Side-chain replacements in a nanobody modelled against a YlxR family protein

The target is a YlxR family protein from Chloroflexota: MAPKRRRGKHIPQRTCIGCRTVSSKWEMIRVVRTPDGVRVDPTRRLPGRGAYVHANRACWEAAFKRRAFAHALRTTLTQEDIQHLRAFMETLPHEPVNDATQTPTEQGG

The starting binder is a nanobody (VHH): QLQLVESGGGLVQAGGSMRLSCAASRNVLVMWTGWHRQAPGKQRELVAKILFGLTEYADSVKGRFTISRDNTKNTVYLQMNSLKVEDTAVYYCAAQPQGQPRPYWGQGTQVTVSS

Folding the sequences together gives this model.
């Protein structure tokens, strides 16, 4: 009997810095430290140290409350960084769009 | 599994408007999601796609088509204005998980623009 974790090879897993649970990275938003500041990286193409947060306000609120962005990115957030991250959070839904499917793995066929 | 269901296609006169909808079976907020089209005898081409507030449009539709989404309904819309006969095609909804090579596709909806 093979562990089910080993069958999720198409969907990389990451820990959300807000709620601290593991999910598919495609369910989360990457935030990255760049030389010019902290940026939301929706396309995941920016180089640098990154952190992942679920695409909902609850996880982003938790990440702010826990000061998780600064810790995960090993940097200090400027006021501009905080303003940009909070503005982005305001575009996110308050709750998961599909209540039943926060599990990262979709079965293959 | 991700399922995509298109609706809103049909027959419209040139100069008219039409809105296509694509309902997703689960959250696609973090995927590039949007529309491609294929006219008879031509290759499928990107029309518009959206990822959060980032949008991309084919040059041939800029200023006429607008892609948008409703995060509460897992639905992406394509508002098509000032339609032309050359917009006639099957329109496919697509959602591509970032870092994966293959998008999920809907079955397509026919848009026919008559002169």
């Amino acid at each position: 009997m093979a562990p089910k974790r080993r069958r999720g090879k198409h969907i990389p897993q990451r820990t959300c810095i807000g709620c601290r649970t593991v999910s598919s990275k495609w369910e989360m938003i990457r935030v990255v430290r760049t030389p010019d500041g902290v940026r939301v990286d929706p396309t995941r193409r920016l180089p640098g140290r990154g952190a992942y947060v679920h695409a909902n306000r609850a996880c982003w609120e938790a990440a702010f409350k826990r000061r998780a962005f600064a810790h995960a990115l090993r940097t200090t957030l400027t006021q501009e960084d905080i303003q940009h991250l909070r503005a982005f959070m305001e575009t996110l839904p308050h709750e998961p769009v599909n209540d039943a499917t926060q599990t990262p793995t979709e079965q293959g066929g | 599994q991700l399922q995509l269901v298109e609706s809103g296609g049909g027959l419209v006169q040139a100069g008219g408007s039409m809105r296509l909808s694509c309902a997703a079976s689960r959250n696609v907020l973090v995927m590039w999601t949007g529309w491609h089209r294929q006219a008879p005898g031509k290759q499928r081409e990107l029309v518009a796609k959206i990822l959060f507030g980032l949008t991309e449009y084919a040059d041939s539709v800029k200023g006429r088509f607008t892609i948008s989404r409703d995060n509460t309904k897992n639905t992406v819309y394509l508002q098509m204005n000032s339609l032309k006969v050359e917009d006639t095609a099957v329109y496919y909804c697509a959602a591509q998980p970032q870092g994966q090579p293959r998008p999920y596709w809907g079955q397509g909806t026919q848009v026919t623009v008559s002169s």

At the starting site, the binder's CDR2 residues Leu51, Phe52 and Leu54 gather around Pro42 in a target loop, and Phe52 also reaches target Ile29 in a strand and Phe88 in a helix. In CDR1, Asn27 lies against target Val97 and Val30 against target Glu27. Gln98 of CDR3 hydrogen-bonds to the backbone of target Pro42. Numbering runs sequentially along each chain and follows no antibody scheme.

All structures and effects on binding are computed, not measured. Each design is made from, and compared with, the best sequence so far, called the parent sequence.

The first design combines V30W and F52I, replacing the valine on target Glu27 and the phenylalanine on target Ile29, Pro42 and Phe88. In the prediction, the change seems to hurt. The variant cannot be placed reliably on the target. Added bulk at 30 or a shorter, branched side chain at 52 could be responsible.

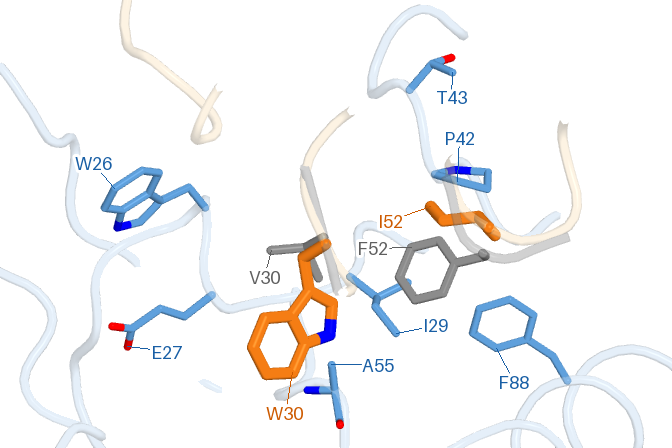
V30W and F52I are laid onto the parent pose near target Glu27, Ile29, Pro42 and Phe88, with old side chains gray, new ones orange and target residues blue. Here and below, any dashes link polar atoms that lie close in one sampled model; the text counts only contacts that most of the models share.

R26K and V30T alter CDR1, where Arg26 has no consistent partner and Val30 touches target Glu27. The variant is expected to bind about as well as the parent sequence, which is retained. The pose shifts: Thr30 stays against Glu27 and hydrogen-bonds to the backbone of target Trp26, while binder Leu29 meets target Ala55. Threonine's resemblance to valine probably explains the tolerance, although the added contacts bring no evident gain.

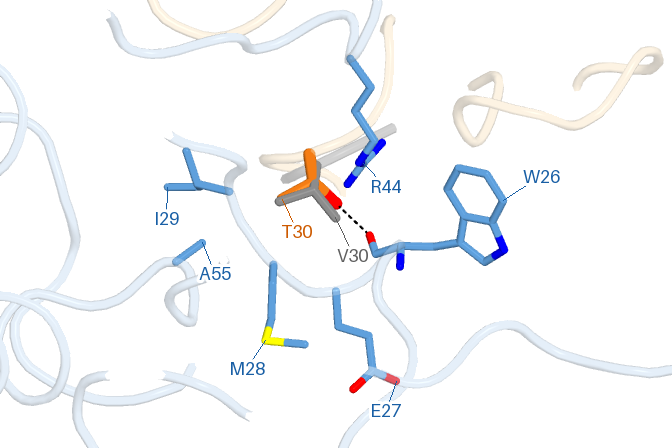
V30T is shown with target Trp26, Glu27 and Ala55.

M31I replaces a CDR1 methionine that makes no persistent contact with the target. Applied to the parent sequence, it is predicted to disfavor binding. No dependable pose emerges, and the methionine's contacts offer no explanation for the loss.

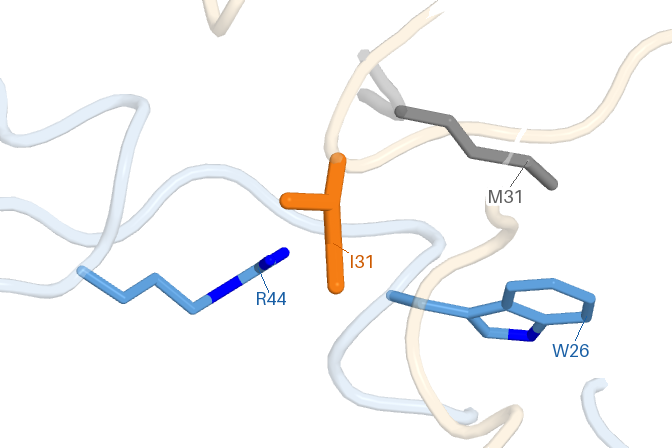
M31I is laid onto the parent pose near target Trp26 and Arg44.

V30S puts a small polar residue in place of the valine on target Glu27. The change seems to hurt predicted binding, and the binder's placement becomes uncertain. Serine has threonine's hydroxyl but lacks its methyl group, which suggests that branched shape matters more here than the ability to hydrogen-bond.

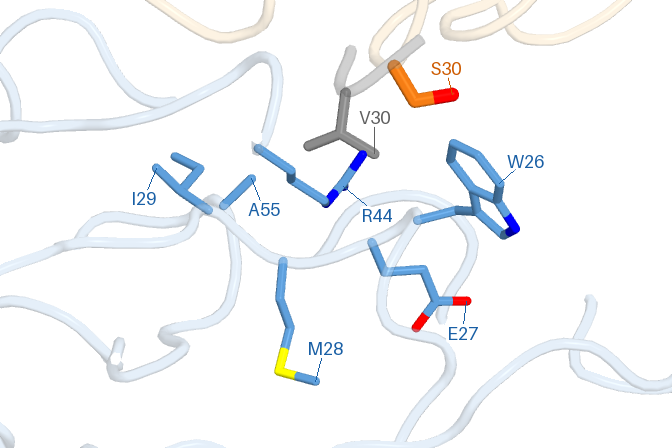
V30S is shown with target Trp26, Glu27 and Met28.

V30K gives the same position, beside target Glu27, a long, positively charged side chain. The variant is predicted to bind less tightly than the parent sequence. There is no trustworthy pose to support a salt bridge. Opposite charge apparently does not make up for losing valine's compact shape.

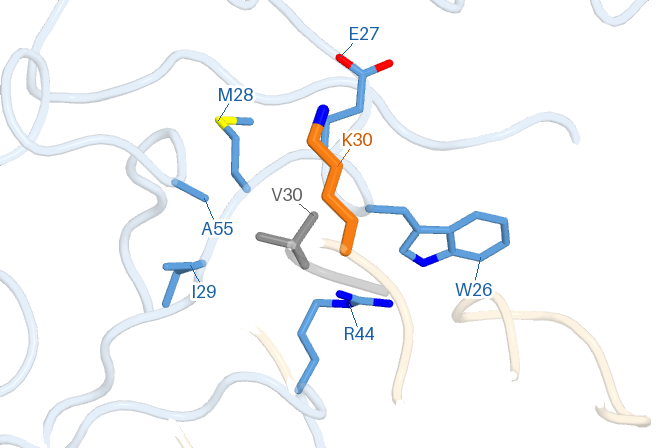
V30K is shown with target Trp26, Glu27 and Arg44.

L54W enlarges a CDR2 leucine resting on target Pro42, and Y104M replaces a CDR3 tyrosine with no regular target contact. Applied to the parent sequence, the pair disfavors modelled binding. The complex is poorly defined. Tryptophan may be too large beside the proline, but an effect of Y104M on the nanobody itself cannot be excluded.

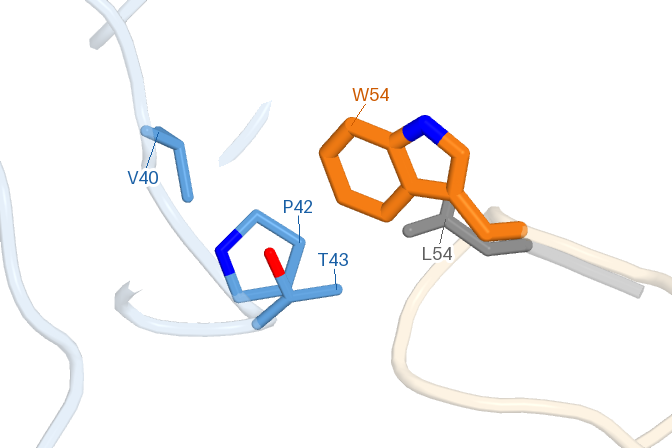
L54W is shown with target Val40, Pro42 and Thr43.

L51V shortens the other CDR2 leucine that touches target Pro42. In the calculation, this change seems to hurt, and no reliable arrangement is found. Valine is still hydrophobic, so the likely problem is its shorter reach or its branching next to the backbone.

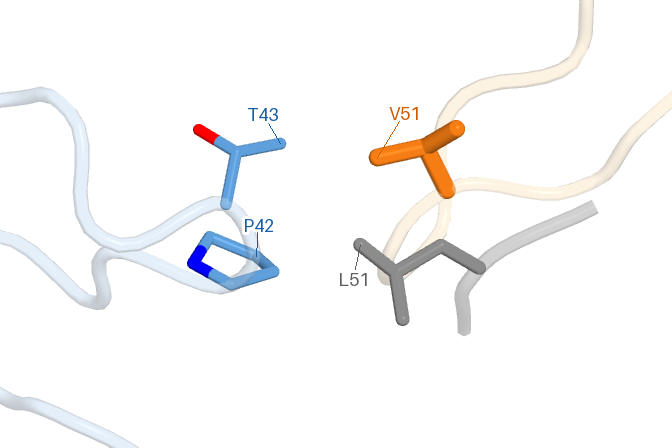
L51V is laid onto the parent pose beside target Pro42 and Thr43.

G53F adds an aromatic ring at a CDR2 glycine that has no stable target contact. The variant is expected to bind more tightly and becomes the parent sequence. The pose shifts, and Phe53 settles against target Val40, Pro42 and Phe88. The ring probably covers nonpolar surface that glycine leaves exposed, extending the hydrophobic patch formed by its neighbors.

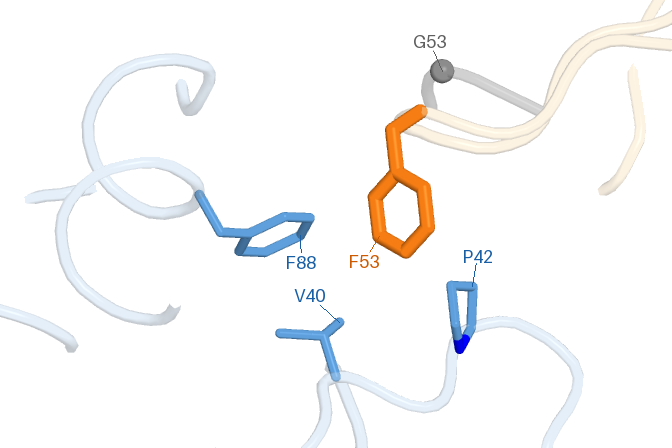
G53F is shown with target Val40, Pro42 and Phe88.

L51F enlarges binder Leu51, which now touches target Thr43 as well as Pro42. Applied to the parent sequence, it is predicted to disfavor binding strongly. The binder has no well-defined position. With valine also unfavorable, this place appears to select for leucine's size and shape, beyond simple hydrophobicity.

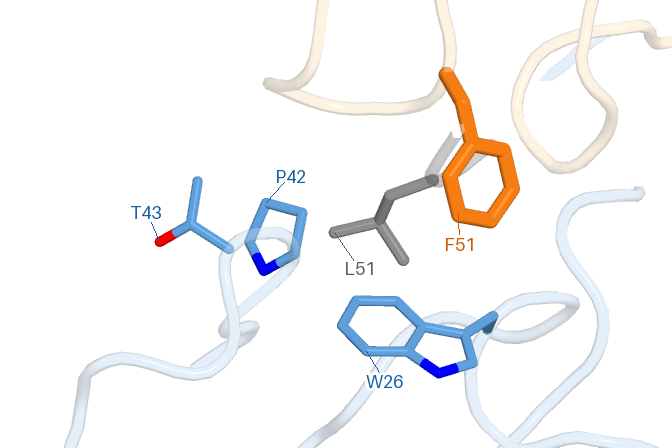
L51F is shown with target Trp26, Pro42 and Thr43.

V30Y and L54Y substitute tyrosines for the valine on target Glu27 and the leucine on target Pro42. The change seems to hurt predicted binding badly, leaving no credible pose. Both positions may lack room for a ring, as the tryptophan designs also suggest, although no aromatic replacement at either is tested alone.

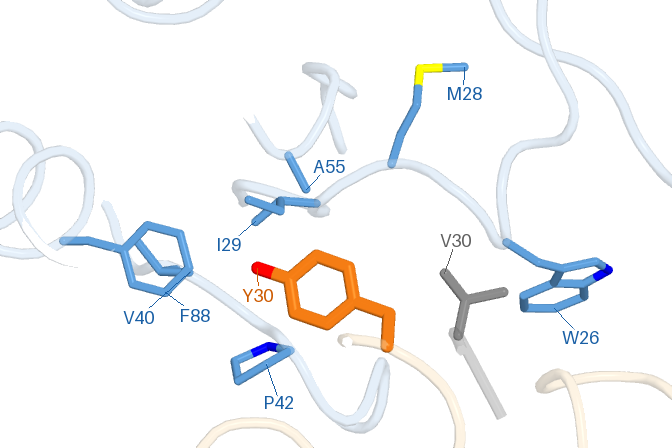
V30Y is shown with target Trp26, Met28, Ile29 and Ala55.

L54N exchanges the leucine on target Pro42 for a polar residue of similar size. The variant should, by the prediction, bind less tightly than the parent sequence. Its placement is unresolved. An amide is costly to strip of water against a proline ring, so nonpolar character probably matters here.

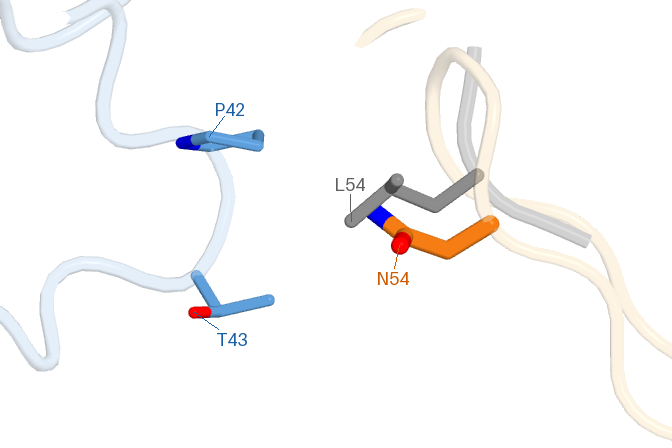
L54N is shown with target Pro42 and Thr43.

M31Y introduces tyrosine at the CDR1 methionine, which still lacks a consistent target partner. Applied to the parent sequence, it favors computed binding and is carried forward. Tyr31 lies against target Glu27 and hydrogen-bonds to it. Binder Asn27 also gains a hydrogen bond to the backbone of target Ala55, and binder Val30 reaches target Met28. A ring tipped with a hydroxyl plausibly suits both the aliphatic stem and the carboxylate of glutamate, a combination that neither methionine nor isoleucine offers.

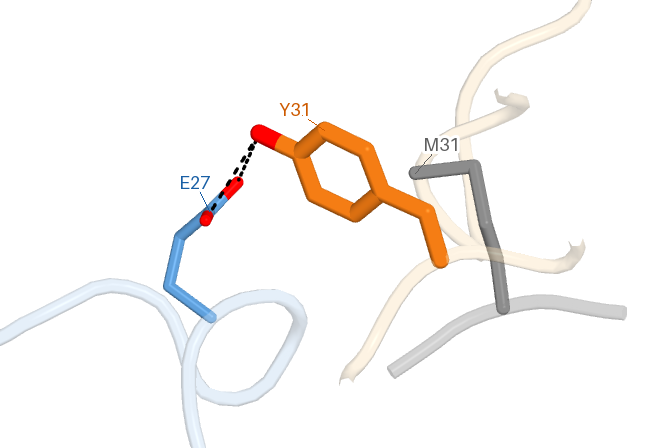
M31Y is shown with target Glu27.

F52I and L54G reduce two CDR2 side chains, the phenylalanine on target Ile29, Pro42 and Phe88 and the leucine on Pro42. In the model, the change seems to hurt greatly, and no convincing complex forms. Lost hydrophobic surface and a more flexible loop are plausible causes. Neither design containing F52I isolates its effect.

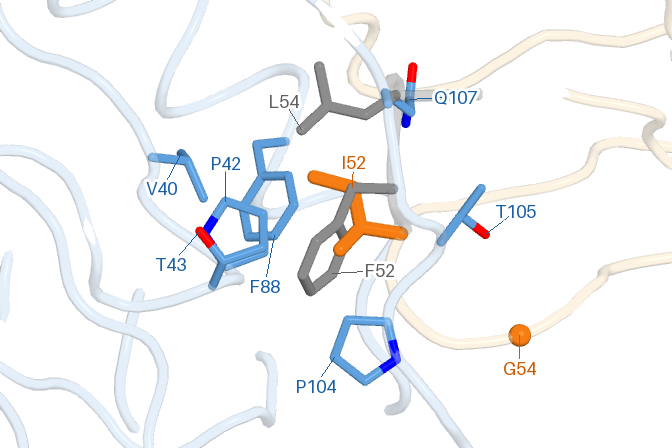
F52I and L54G are shown with target Val40, Pro42, Thr43 and Phe88.

Y31K replaces the tyrosine bonded to target Glu27, and F53L replaces a ring that, in the current parent sequence, touches only target Pro42. The variant is predicted to bind far less tightly. It has no secure pose, so nothing indicates that lysine pairs with the glutamate, and either replacement could contribute to the loss.

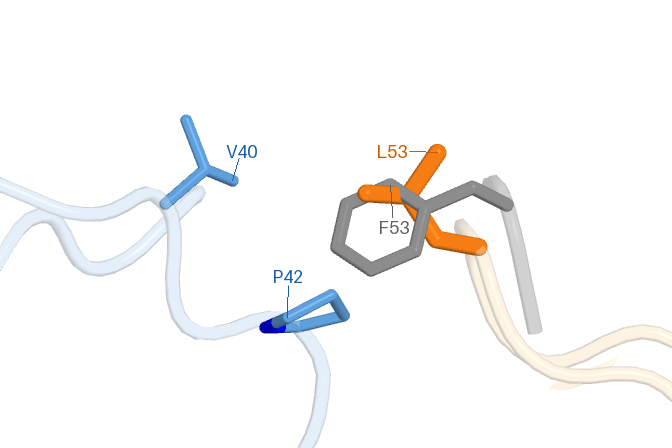
F53L is laid onto the parent pose near target Val40 and Pro42.

F53L alone removes the ring on target Pro42 while keeping binder Tyr31. Applied to the parent sequence, it is computed to disfavor binding. Leu53 makes no lasting target contact, and binder Val30 loses target Met28. Leucine, like glycine, apparently fails to cover the surface that phenylalanine reaches. The loss is smaller than with the pair, implying that Y31K carries its own cost.

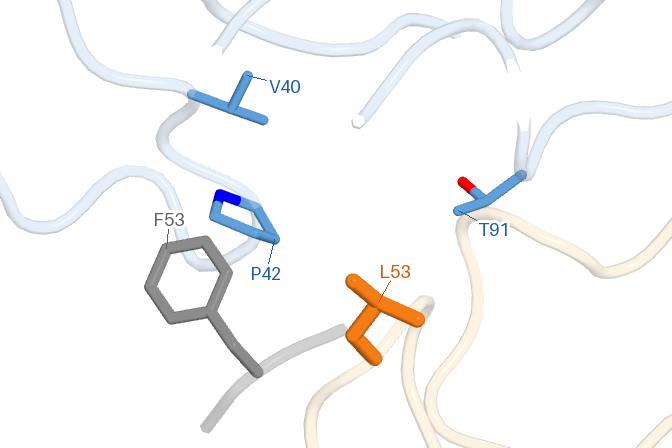
F53L is shown with target Val40, Pro42 and Thr91.

N27S shortens the CDR1 asparagine bonded to the backbone of target Ala55, and F52L replaces the CDR2 ring on target Ile29, Pro42 and Phe88. The change seems to help predicted binding greatly, and both replacements enter the parent sequence. Leu52 keeps the same partners, while Ser27 only grazes target Asn98. Binder Leu29 loses contact with target Pro93, as does binder Val30 with target Met28. These contacts do not explain the gain. Leucine may fit more easily beside binder Phe53, but the credit cannot be assigned to either replacement.

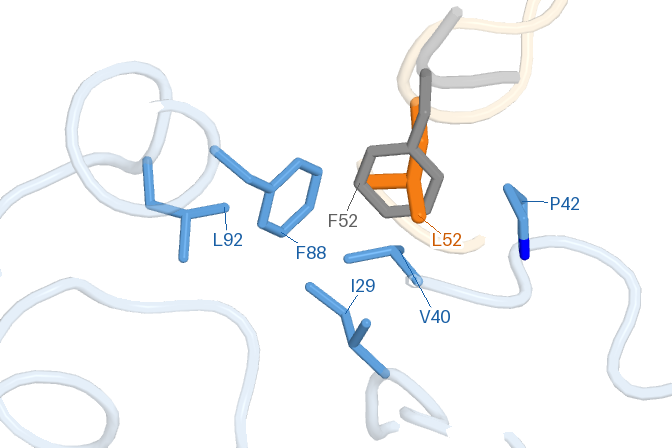
F52L is shown with target Ile29, Val40, Pro42, Phe88 and Leu92.

Q100T alters a CDR3 glutamine that just brushes target Lys9. The variant is expected to bind about as well as the parent sequence and is not carried forward. Thr100 has no regular partner, and binder Gln98 loses a hydrogen bond to target Arg44. This suggests that position 100 is peripheral and that the lost bond is not decisive.

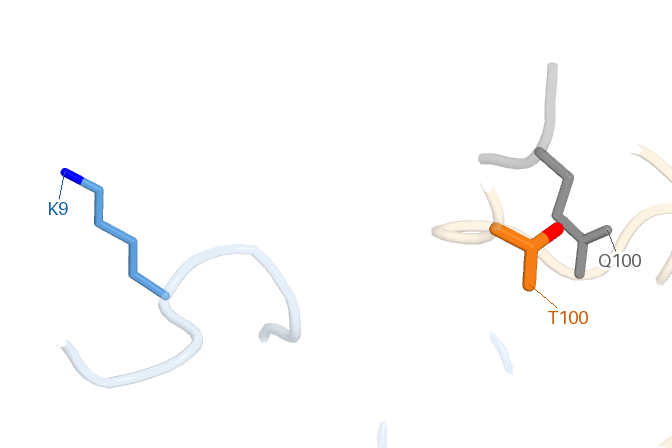
Q100T is shown with target Lys9.

W32S removes a CDR1 tryptophan in marginal contact with target Thr43, and Q98Y replaces the CDR3 glutamine that lies on target Trp26 and hydrogen-bonds to target Arg44. Applied to the parent sequence, the pair strongly disfavors predicted binding. Tyr98 still touches Trp26 but loses the bond, and Ser32 has no consistent target contact. Since that bond also disappears with Q100T at no evident cost, tyrosine's bulk or a role for Trp32 in supporting the binder's loops may matter more.

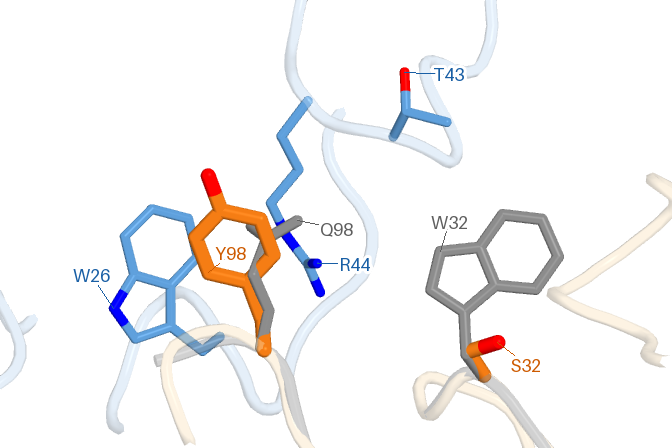
Q98Y and W32S are shown with target Trp26, Thr43 and Arg44.

The best design of the series carries N27S, M31Y, F52L and G53F, and has the sequence: QLQLVESGGGLVQAGGSMRLSCAASRSVLVYWTGWHRQAPGKQRELVAKILLFLTEYADSVKGRFTISRDNTKNTVYLQMNSLKVEDTAVYYCAAQPQGQPRPYWGQGTQVTVSS

It is predicted to bind far better than the starting design, and its interface is modelled with confidence.

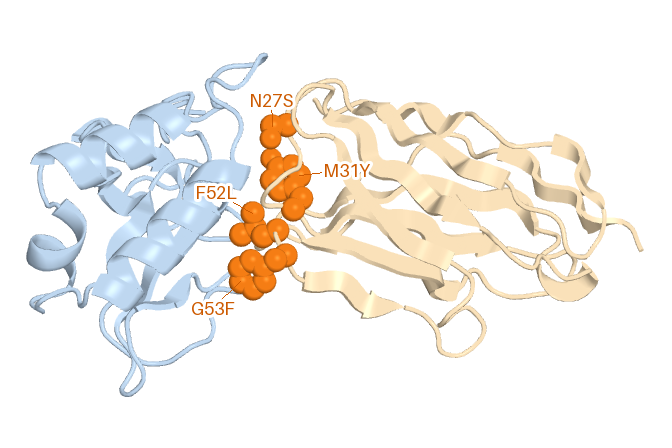
The whole final complex is shown with the target pale blue, the binder pale orange and the side chains that differ from the start as orange spheres.

The predictions favor a binder that surrounds target Pro42 with closely fitted hydrophobic CDR2 side chains. Leucine at 51 also meets target Thr43, leucine at 52 reaches target Ile29 and Phe88, phenylalanine at 53 covers target Val40 and Phe88, and leucine at 54 rests on the proline itself. The support for Leu52 is shared with Ser27. Against target Glu27, they favor a small beta-branched residue at binder position 30, valine or threonine, and a hydrogen-bonding tyrosine at 31.

Around this core, binder Gln98 engages target Trp26 and Arg44 and is best kept together with binder Trp32. Binder Arg26 touches target Asn98, framework Asn71 bonds to the backbone of target Thr91, and the backbone of binder Gly99 bonds to target Lys9, although the value of these contacts is untested.

The predictions argue against valine or phenylalanine at binder position 51, glycine or leucine at 53, asparagine at 54, serine at 30 and isoleucine at 31. Lysine at 30 or 31 is disfavored despite the nearby target glutamate. Large rings at 30 or 54, isoleucine at 52 and glycine at 54 also warrant caution, though they appear only in paired replacements.